The starting design is a 67-residue minibinder that rests two helices against a MarR family transcriptional regulator from Actinomycetes.

Target sequence: MRDVDLDCLHLIVRNGPFSPSALAKAAGLPPATVTGVLDRLEKGGWIVRERDGADRRAIQVRIVPERGADVLRQFRGMITAVEDICGSYSPEQLEVIADFLRRTAEAGAGEAERLSR

Starting binder: SKRRRKLVRIIILEIFLNMKNILEVLRRANDDGENEDAREAIEGLEEVPAFIIIFVADFYDEDEDDD

Here is the predicted structure of the unmutated complex.
């Protein structure tokens, strides 16, 4: 999945449904780019395109909730294990751990961007 | 507590963001096409970045219900 696909999926999950043109505006993307994004997201089972009447321009892009539930179920064991580990820490300690993890995530994102050339 | 529950959910999110960044580093390191099987395997690991998006949405829904 490409970075632009993830950005659009995020928008559809949070603020959807969208027409393709409304999504393009919200994402700051050319319409042709959005068409490619929607094709890939639909192939992955993440979204559906629903017609709103006979007009093709009335298409609404909506998340497939079952696809998201499958992802959450896939990681349930890991989520539970992390929750159990966190149970050993005070809220103040959890704040420090969260800050450390945020900083390492920012460092990793910077390295990934550096490699993009 | 509500504070603890939010902190734990933030920690889970940050763990997955760290994994996403590792996968992205690997993807870019293999983007030259020399090992197509490795590149395809890395590209197929879409569930990690998707988890981040879905988990955040589920987090918001829980807050609304919690009033």
């Amino acid at each position: 999945m490409r970075d632009v696909d993830l950005d659009c999926l995020h928008l559809i999950v949070r603020n959807g449904p969208f027409s393709p043109s409304a999504l393009a505006k919200a994402a700051g993307l050319p319409p042709a780019t959005v068409t490619g994004v929607l094709d890939r997201l639909e192939k992955g089972g993440w979204i559906v395109r629903e017609r709103d009447g006979a007009d093709r321009r009335a298409i609404q892009v909506r998340i497939v909730p079952e696809r998201g539930a499958d992802v959450l179920r896939q990681f349930r064991g890991m989520i539970t294990a992390v929750e159990d580990i966190c149970g050993s820490y005070s809220p103040e300690q959890l704040e420090v751990i969260a800050d450390f993890l945020r900083r390492t995530a920012e460092a990793g994102a910077g390295e990934a961007e550096r490699l993009s050339r | 507590s509500k504070r603890r529950r939010k902190l734990v959910r933030i920690i889970i999110l940050e763990i997955f963001l760290n994994m996403k960044n590792i996968l992205e580093v690997l993807r870019r390191a293999n983007d030259d096409g020399e090992n197509e099987d490795a590149r395809e395997a890395i590209e197929g690991l879409e569930e990690v970045p998707a988890f981040i998006i879905i988990f955040v949405a589920d987090f918001y829904d829980e807050d609304e219900d919690d009033d």

Binder helix 1 runs along the target's C-terminal helices, from Phe75 to Ser116. Helix 2 lies across a patch that includes target Leu6, Val13, Trp46 and Leu72. All structures and binding effects here are computed predictions, not measurements. Each variant changes the best binder so far, called the parent sequence, and is compared with it.

## Variant 1

What happens on changing isoleucine 10 to proline, glutamate 47 to phenylalanine and isoleucine 53 to glutamate?

The predicted effect is strongly negative. Position 53 loses its packing against target Leu6, Leu9, His10 and Val13, while position 47 trades a salt bridge with target Arg67 for nonpolar contacts. Proline may also disturb helix 1, so any of the three could be responsible.

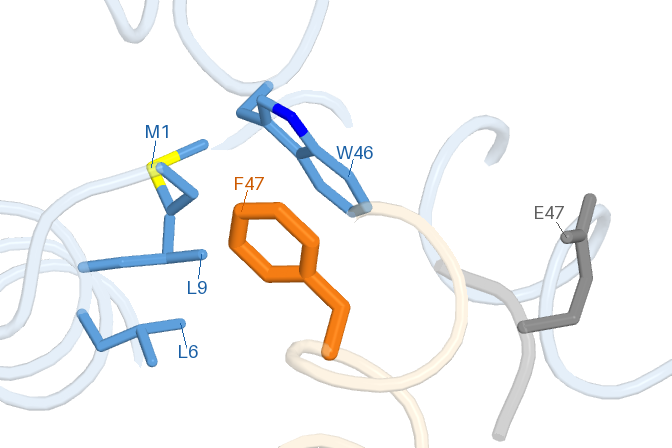
Glutamate 47 to phenylalanine near target Met1, Leu6, Leu9 and Trp46, with the old binder overlaid on the new pose (old side chain gray, new orange, target blue). Dashes in these pictures mark polar contacts in a single prediction; a bond that most other predictions lack is treated as absent in the text.

## Variant 2

How does the binder respond to arginine 4 to serine, asparagine 21 to tyrosine and isoleucine 54 to threonine?

The predicted effect is neutral. Ser4 lacks arginine's hydrogen bonds to the target backbone, Tyr21 replaces a hydrogen bond to target Ala105 with packing, and Thr54 lets go of target Val13. These contacts may be dispensable, or the changes may offset one another.

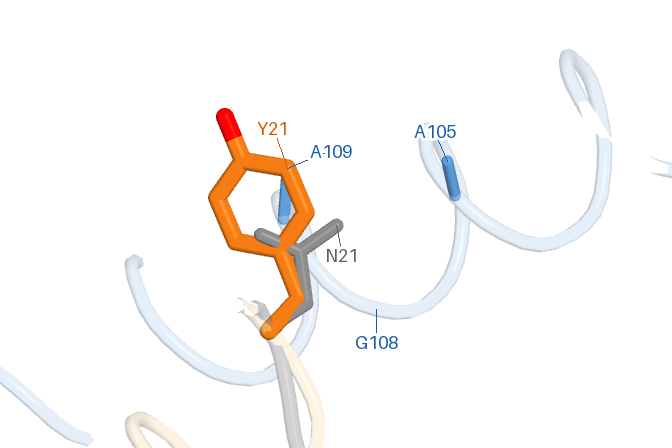
Asparagine 21 to tyrosine beside target Ala105, Gly108 and Ala109.

## Variant 3

What does phenylalanine 51 to isoleucine do in helix 2?

Its predicted effect is positive, and this becomes the parent sequence. Phe51 lay against target Val71, Leu72, Phe75 and Ile79, whereas Ile51 meets Met1, Trp46 and Val71. Binder Phe55 also gains target Trp46. The smaller side chain seems to let helix 2 settle differently on the hydrophobic surface.

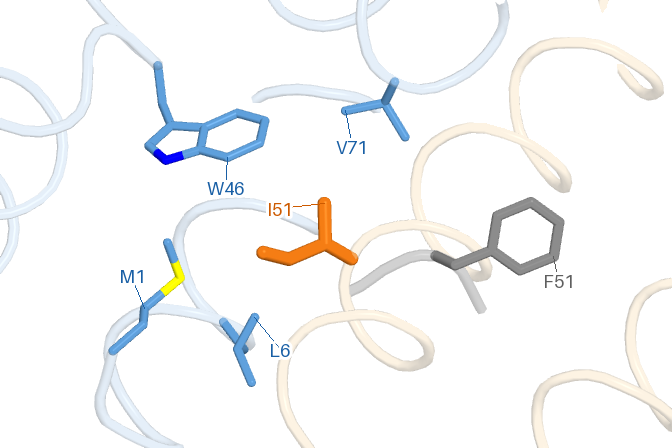
Phenylalanine 51 to isoleucine near target Met1, Leu6, Trp46 and Val71, with the old binder overlaid on the new pose.

## Variant 4

Does valine 8 to threonine matter?

The predicted effect is negligible. Threonine has nearly the shape of valine and packs against the same target residues, Glu83 and Cys86, so this part of helix 1 apparently tolerates a hydroxyl.

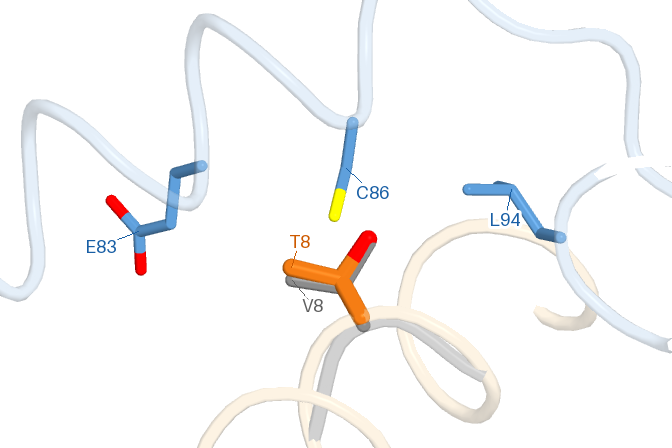
Valine 8 to threonine with target Glu83, Cys86 and Leu94.

## Variant 5

What if valine 8 to threonine comes with valine 25 to isoleucine and valine 48 to lysine?

Together they have a neutral predicted effect. Thr8 keeps valine's contacts, Ile25 additionally reaches target Gly108 and Leu115, and Lys48 hydrogen-bonds to target Gln74 while staying against Phe75. Binder Phe16 loses target Met78, however, and the new contacts bring no net gain.

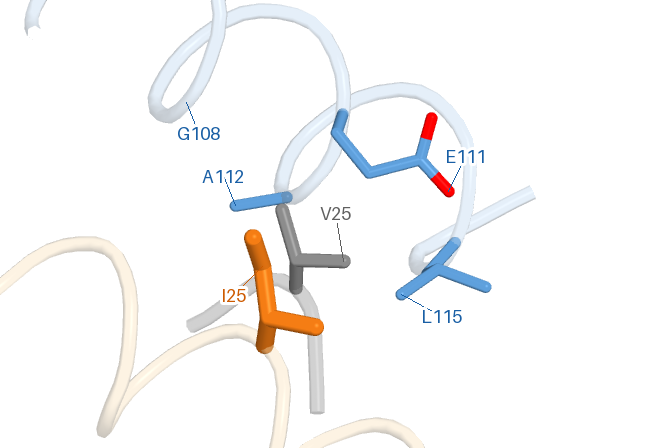
Valine 25 to isoleucine among target Gly108, Glu111, Ala112 and Leu115.

## Variant 6

What follows from asparagine 21 to glutamate, glutamate 47 to arginine and isoleucine 51 to glutamate?

The predicted effect is sharply negative. Glu51 forms a salt bridge with target Arg67 but puts a charge against Trp46 and Val71, which is plausibly costly. Positions 21 and 47 also lose hydrogen bonds to the backbone of target Ala105 and Met1, respectively, so the cause is not isolated.

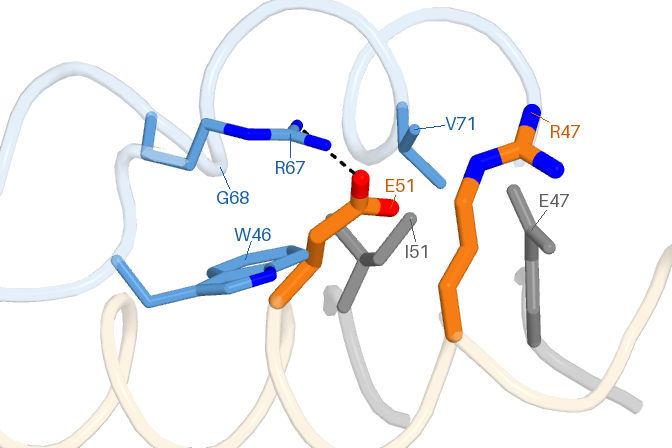
Isoleucine 51 to glutamate and glutamate 47 to arginine near target Trp46, Arg67, Gly68 and Val71, with the old binder overlaid on the new pose.

## Variant 7

How does isoleucine 52 to leucine fare?

Here the predicted effect is negative. Ile52 packs against target Phe75, but Leu52 finds no lasting partner. Binder Ile51 and Phe55 also lose target Met1 and Trp46, respectively. As the two side chains are isomers, the position of the branch probably matters for seating helix 2.

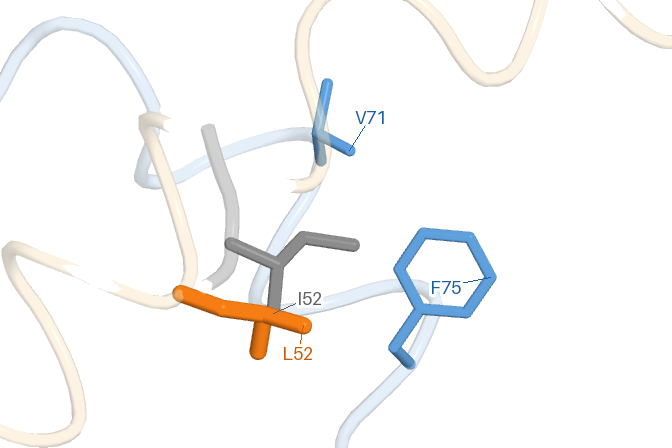
Isoleucine 52 to leucine near target Val71 and Phe75.

## Variant 8

What comes of asparagine 18 to tyrosine, asparagine 21 to glutamine and valine 48 to isoleucine?

The combination has a negative predicted effect. Tyr18 still hydrogen-bonds to target Thr104 but loses asparagine's bonds to the backbone of Leu101 and Ala105. Gln21 keeps its bond to target Ala105 and Ile48 stays on Phe75, making position 18 the likeliest cause, though an unproven one.

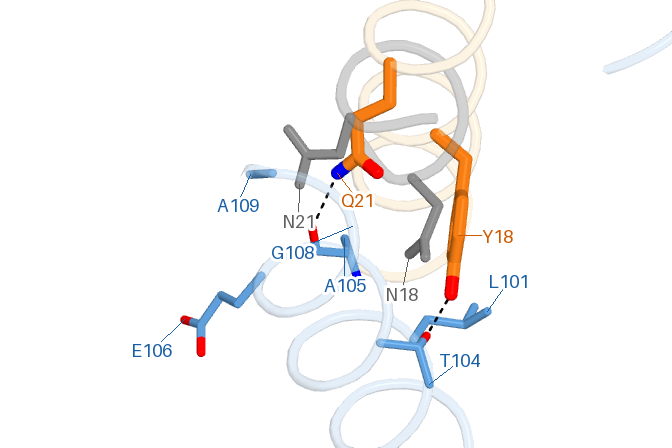
Asparagine 18 to tyrosine and asparagine 21 to glutamine along target Leu101, Thr104, Ala105, Glu106, Gly108 and Ala109.

## Variant 9

What is the result of glutamate 24 to glutamine?

The predicted effect is neutral. Both side chains simply rest on target Ala112, and the parent's glutamate has no salt bridge to lose, so its charge seems unimportant.

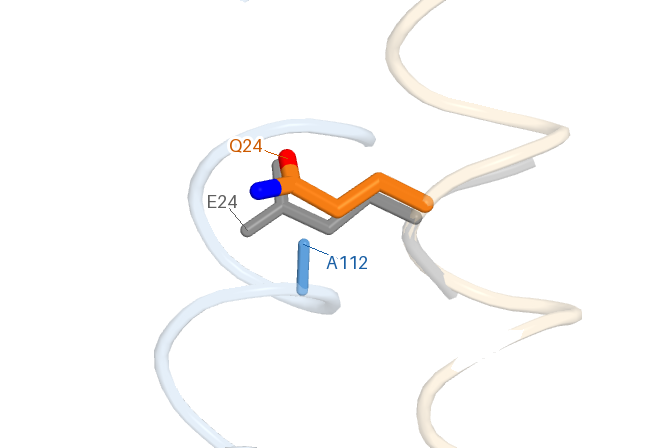
Glutamate 24 to glutamine beside target Ala112.

## Variant 10

How do isoleucine 11 to asparagine, phenylalanine 16 to tyrosine and glutamate 24 to glutamine act together?

Their predicted effect is strongly negative, and no reliable bound arrangement emerges. In the parent sequence, Ile11 sits among target Cys86, Leu94, Ile97, Ala98 and Leu101, and Phe16 lies on Phe75 and Met78. Since Gln24 was neutral alone, added polarity at one or both hydrophobic sites is the likely cause.

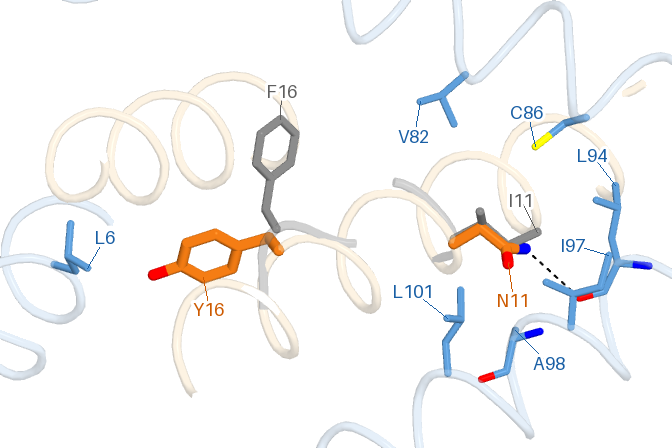
Isoleucine 11 to asparagine and phenylalanine 16 to tyrosine, shown with target Leu6, Val82, Cys86, Leu94, Ile97, Ala98 and Leu101.

## Variant 11

What about leucine 7 to arginine, glutamate 24 to methionine and isoleucine 51 to tyrosine?

A large negative effect is predicted. Arg7 gains a salt bridge with target Glu95, but binder Arg3 loses its bridges to Glu92 and Glu95. Met24 stays on target Ala112, while Tyr51 leaves Val71 for Leu6 and Leu9. Competition between the arginines or renewed bulk at position 51 could explain the decline.

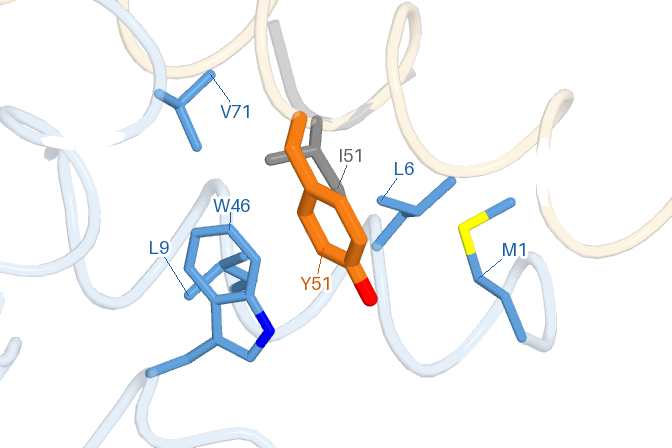
Isoleucine 51 to tyrosine among target Met1, Leu6, Leu9, Trp46 and Val71.

## Variant 12

What does phenylalanine 55 to aspartate do?

This single change has a strongly negative predicted effect. The ring spans target Val13, Trp46, Gly68 and Leu72, whereas aspartate retains only Leu72. A short, charged side chain probably leaves this hydrophobic patch poorly covered, and new salt bridges elsewhere do not compensate.

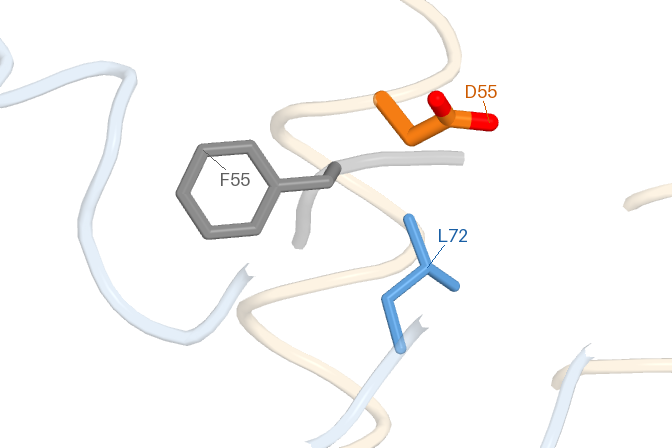
Phenylalanine 55 to aspartate beside target Leu72, with the old binder overlaid on the new pose.

## Variant 13

What happens with leucine 7 to methionine, asparagine 18 to aspartate and glutamate 24 to methionine?

The predicted effect is markedly negative. Met7 loses target Pro91, Asp18 loses the hydrogen bond to the backbone of target Leu101, and Met24 keeps Ala112. Charged aspartate lacks asparagine's side-chain hydrogen-bond donor, which may matter, but these modest contact differences do not fully explain so large a drop.

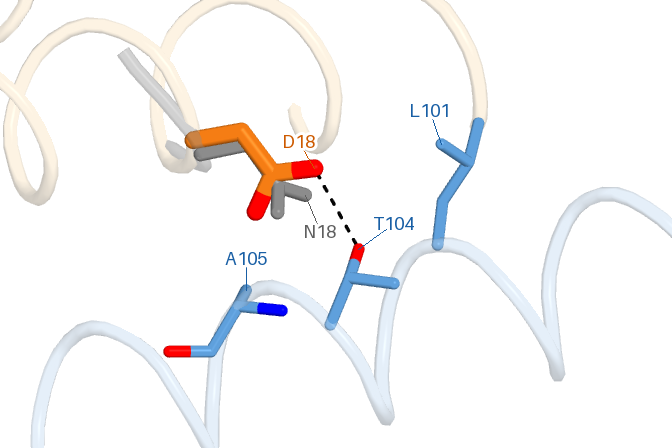
Asparagine 18 to aspartate beside target Leu101, Thr104 and Ala105.

## Variant 14

Does valine 56 to alanine make a difference?

The predicted effect is negligible. Val56 only grazes target Leu72 and Ile79, and alanine still brushes Leu72, so there seems to be little packing to lose.

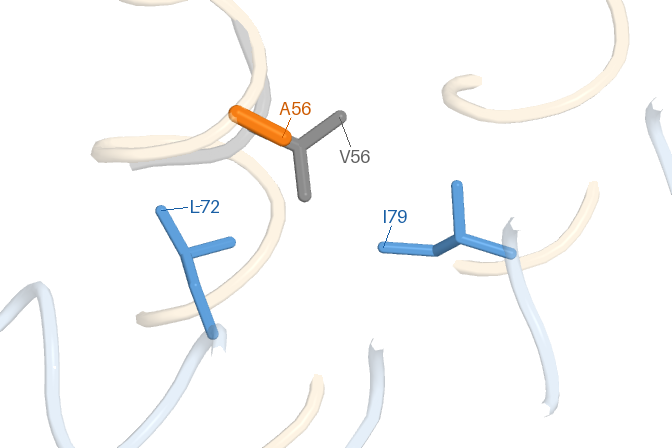
Valine 56 to alanine near target Leu72 and Ile79.

## Variant 15

Where does arginine 4 to lysine leave the binder?

It stays level, with a neutral predicted effect. Arginine hydrogen-bonds to the backbone of target Cys86 and Tyr89, and lysine to that of Gly87 and Tyr89. Either long, positive side chain appears to suit the end of this target helix.

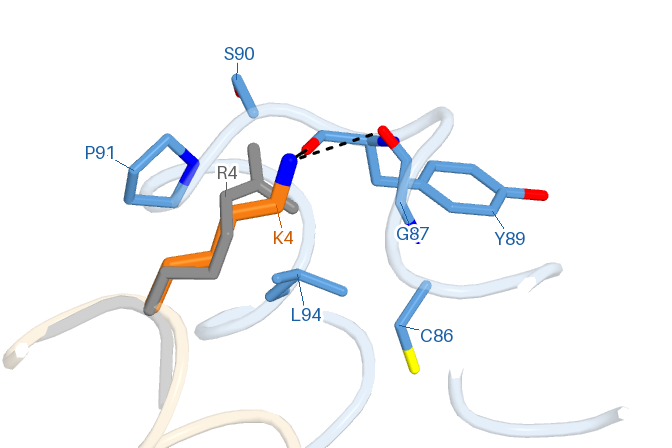
Arginine 4 to lysine near target Cys86, Gly87, Tyr89, Ser90, Pro91 and Leu94.

## Variant 16

What results from valine 8 to threonine, valine 48 to lysine and valine 56 to leucine?

The predicted effect is positive, and all three changes are kept. Leu56 packs against target Leu72 and Ile79, which valine only grazed. Thr8 retains target Glu83 and Cys86, while Lys48 only skims Gln74 and Phe75. Those two changes appeared in neutral variant 5, so leucine's longer reach is the likeliest explanation, although it was never tried alone.

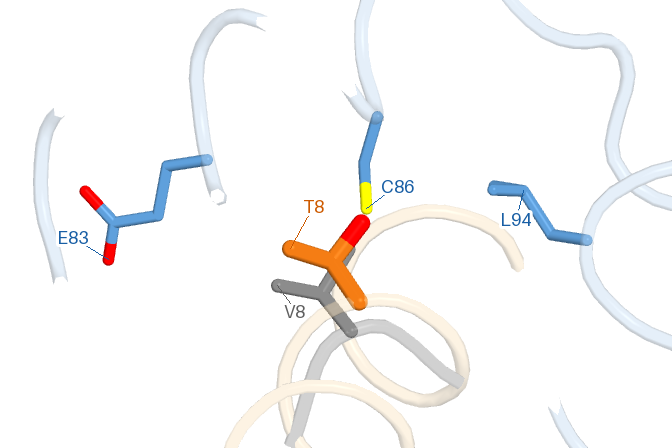
Valine 8 to threonine with target Glu83, Cys86 and Leu94.

## What the target wants

The best design is variant 16, which differs from the start by Thr8, Lys48, Ile51 and Leu56 and has a confidently predicted interface.

Its sequence: SKRRRKLTRIIILEIFLNMKNILEVLRRANDDGENEDAREAIEGLEEKPAIIIIFLADFYDEDEDDD

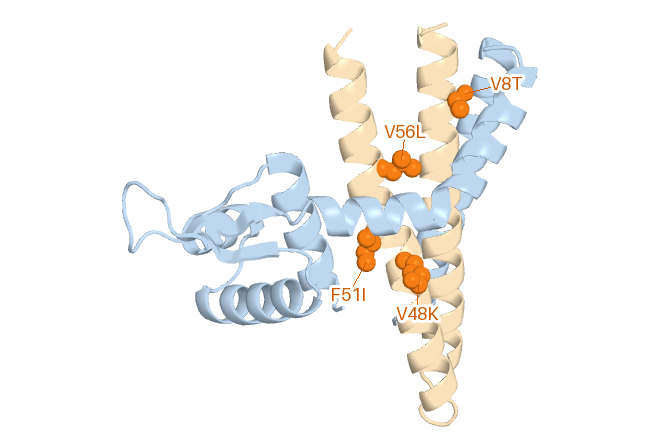
The whole final complex, with the target pale blue, the binder pale orange and side chains that differ from the start as orange spheres.

On binder helix 2, the predictions favor well-fitted hydrophobic side chains. Isoleucine suits position 51 against target Met1, Trp46 and Val71, and isoleucine beats leucine at 52, beside Phe75. Phenylalanine at 55 covers target Val13, Trp46 and Leu72, and leucine at 56 probably helps by reaching Leu72 and Ile79.

On helix 1, they favor keeping nonpolar Leu7, Ile11 and Phe16, along with Asn18 for its hydrogen bonds to the target, although this evidence comes from combined changes. Positions 4, 8 and 24 accept similar side chains.

The predictions argue against charge on the hydrophobic patches, an aromatic ring at 51, and replacing nonpolar packing with salt bridges.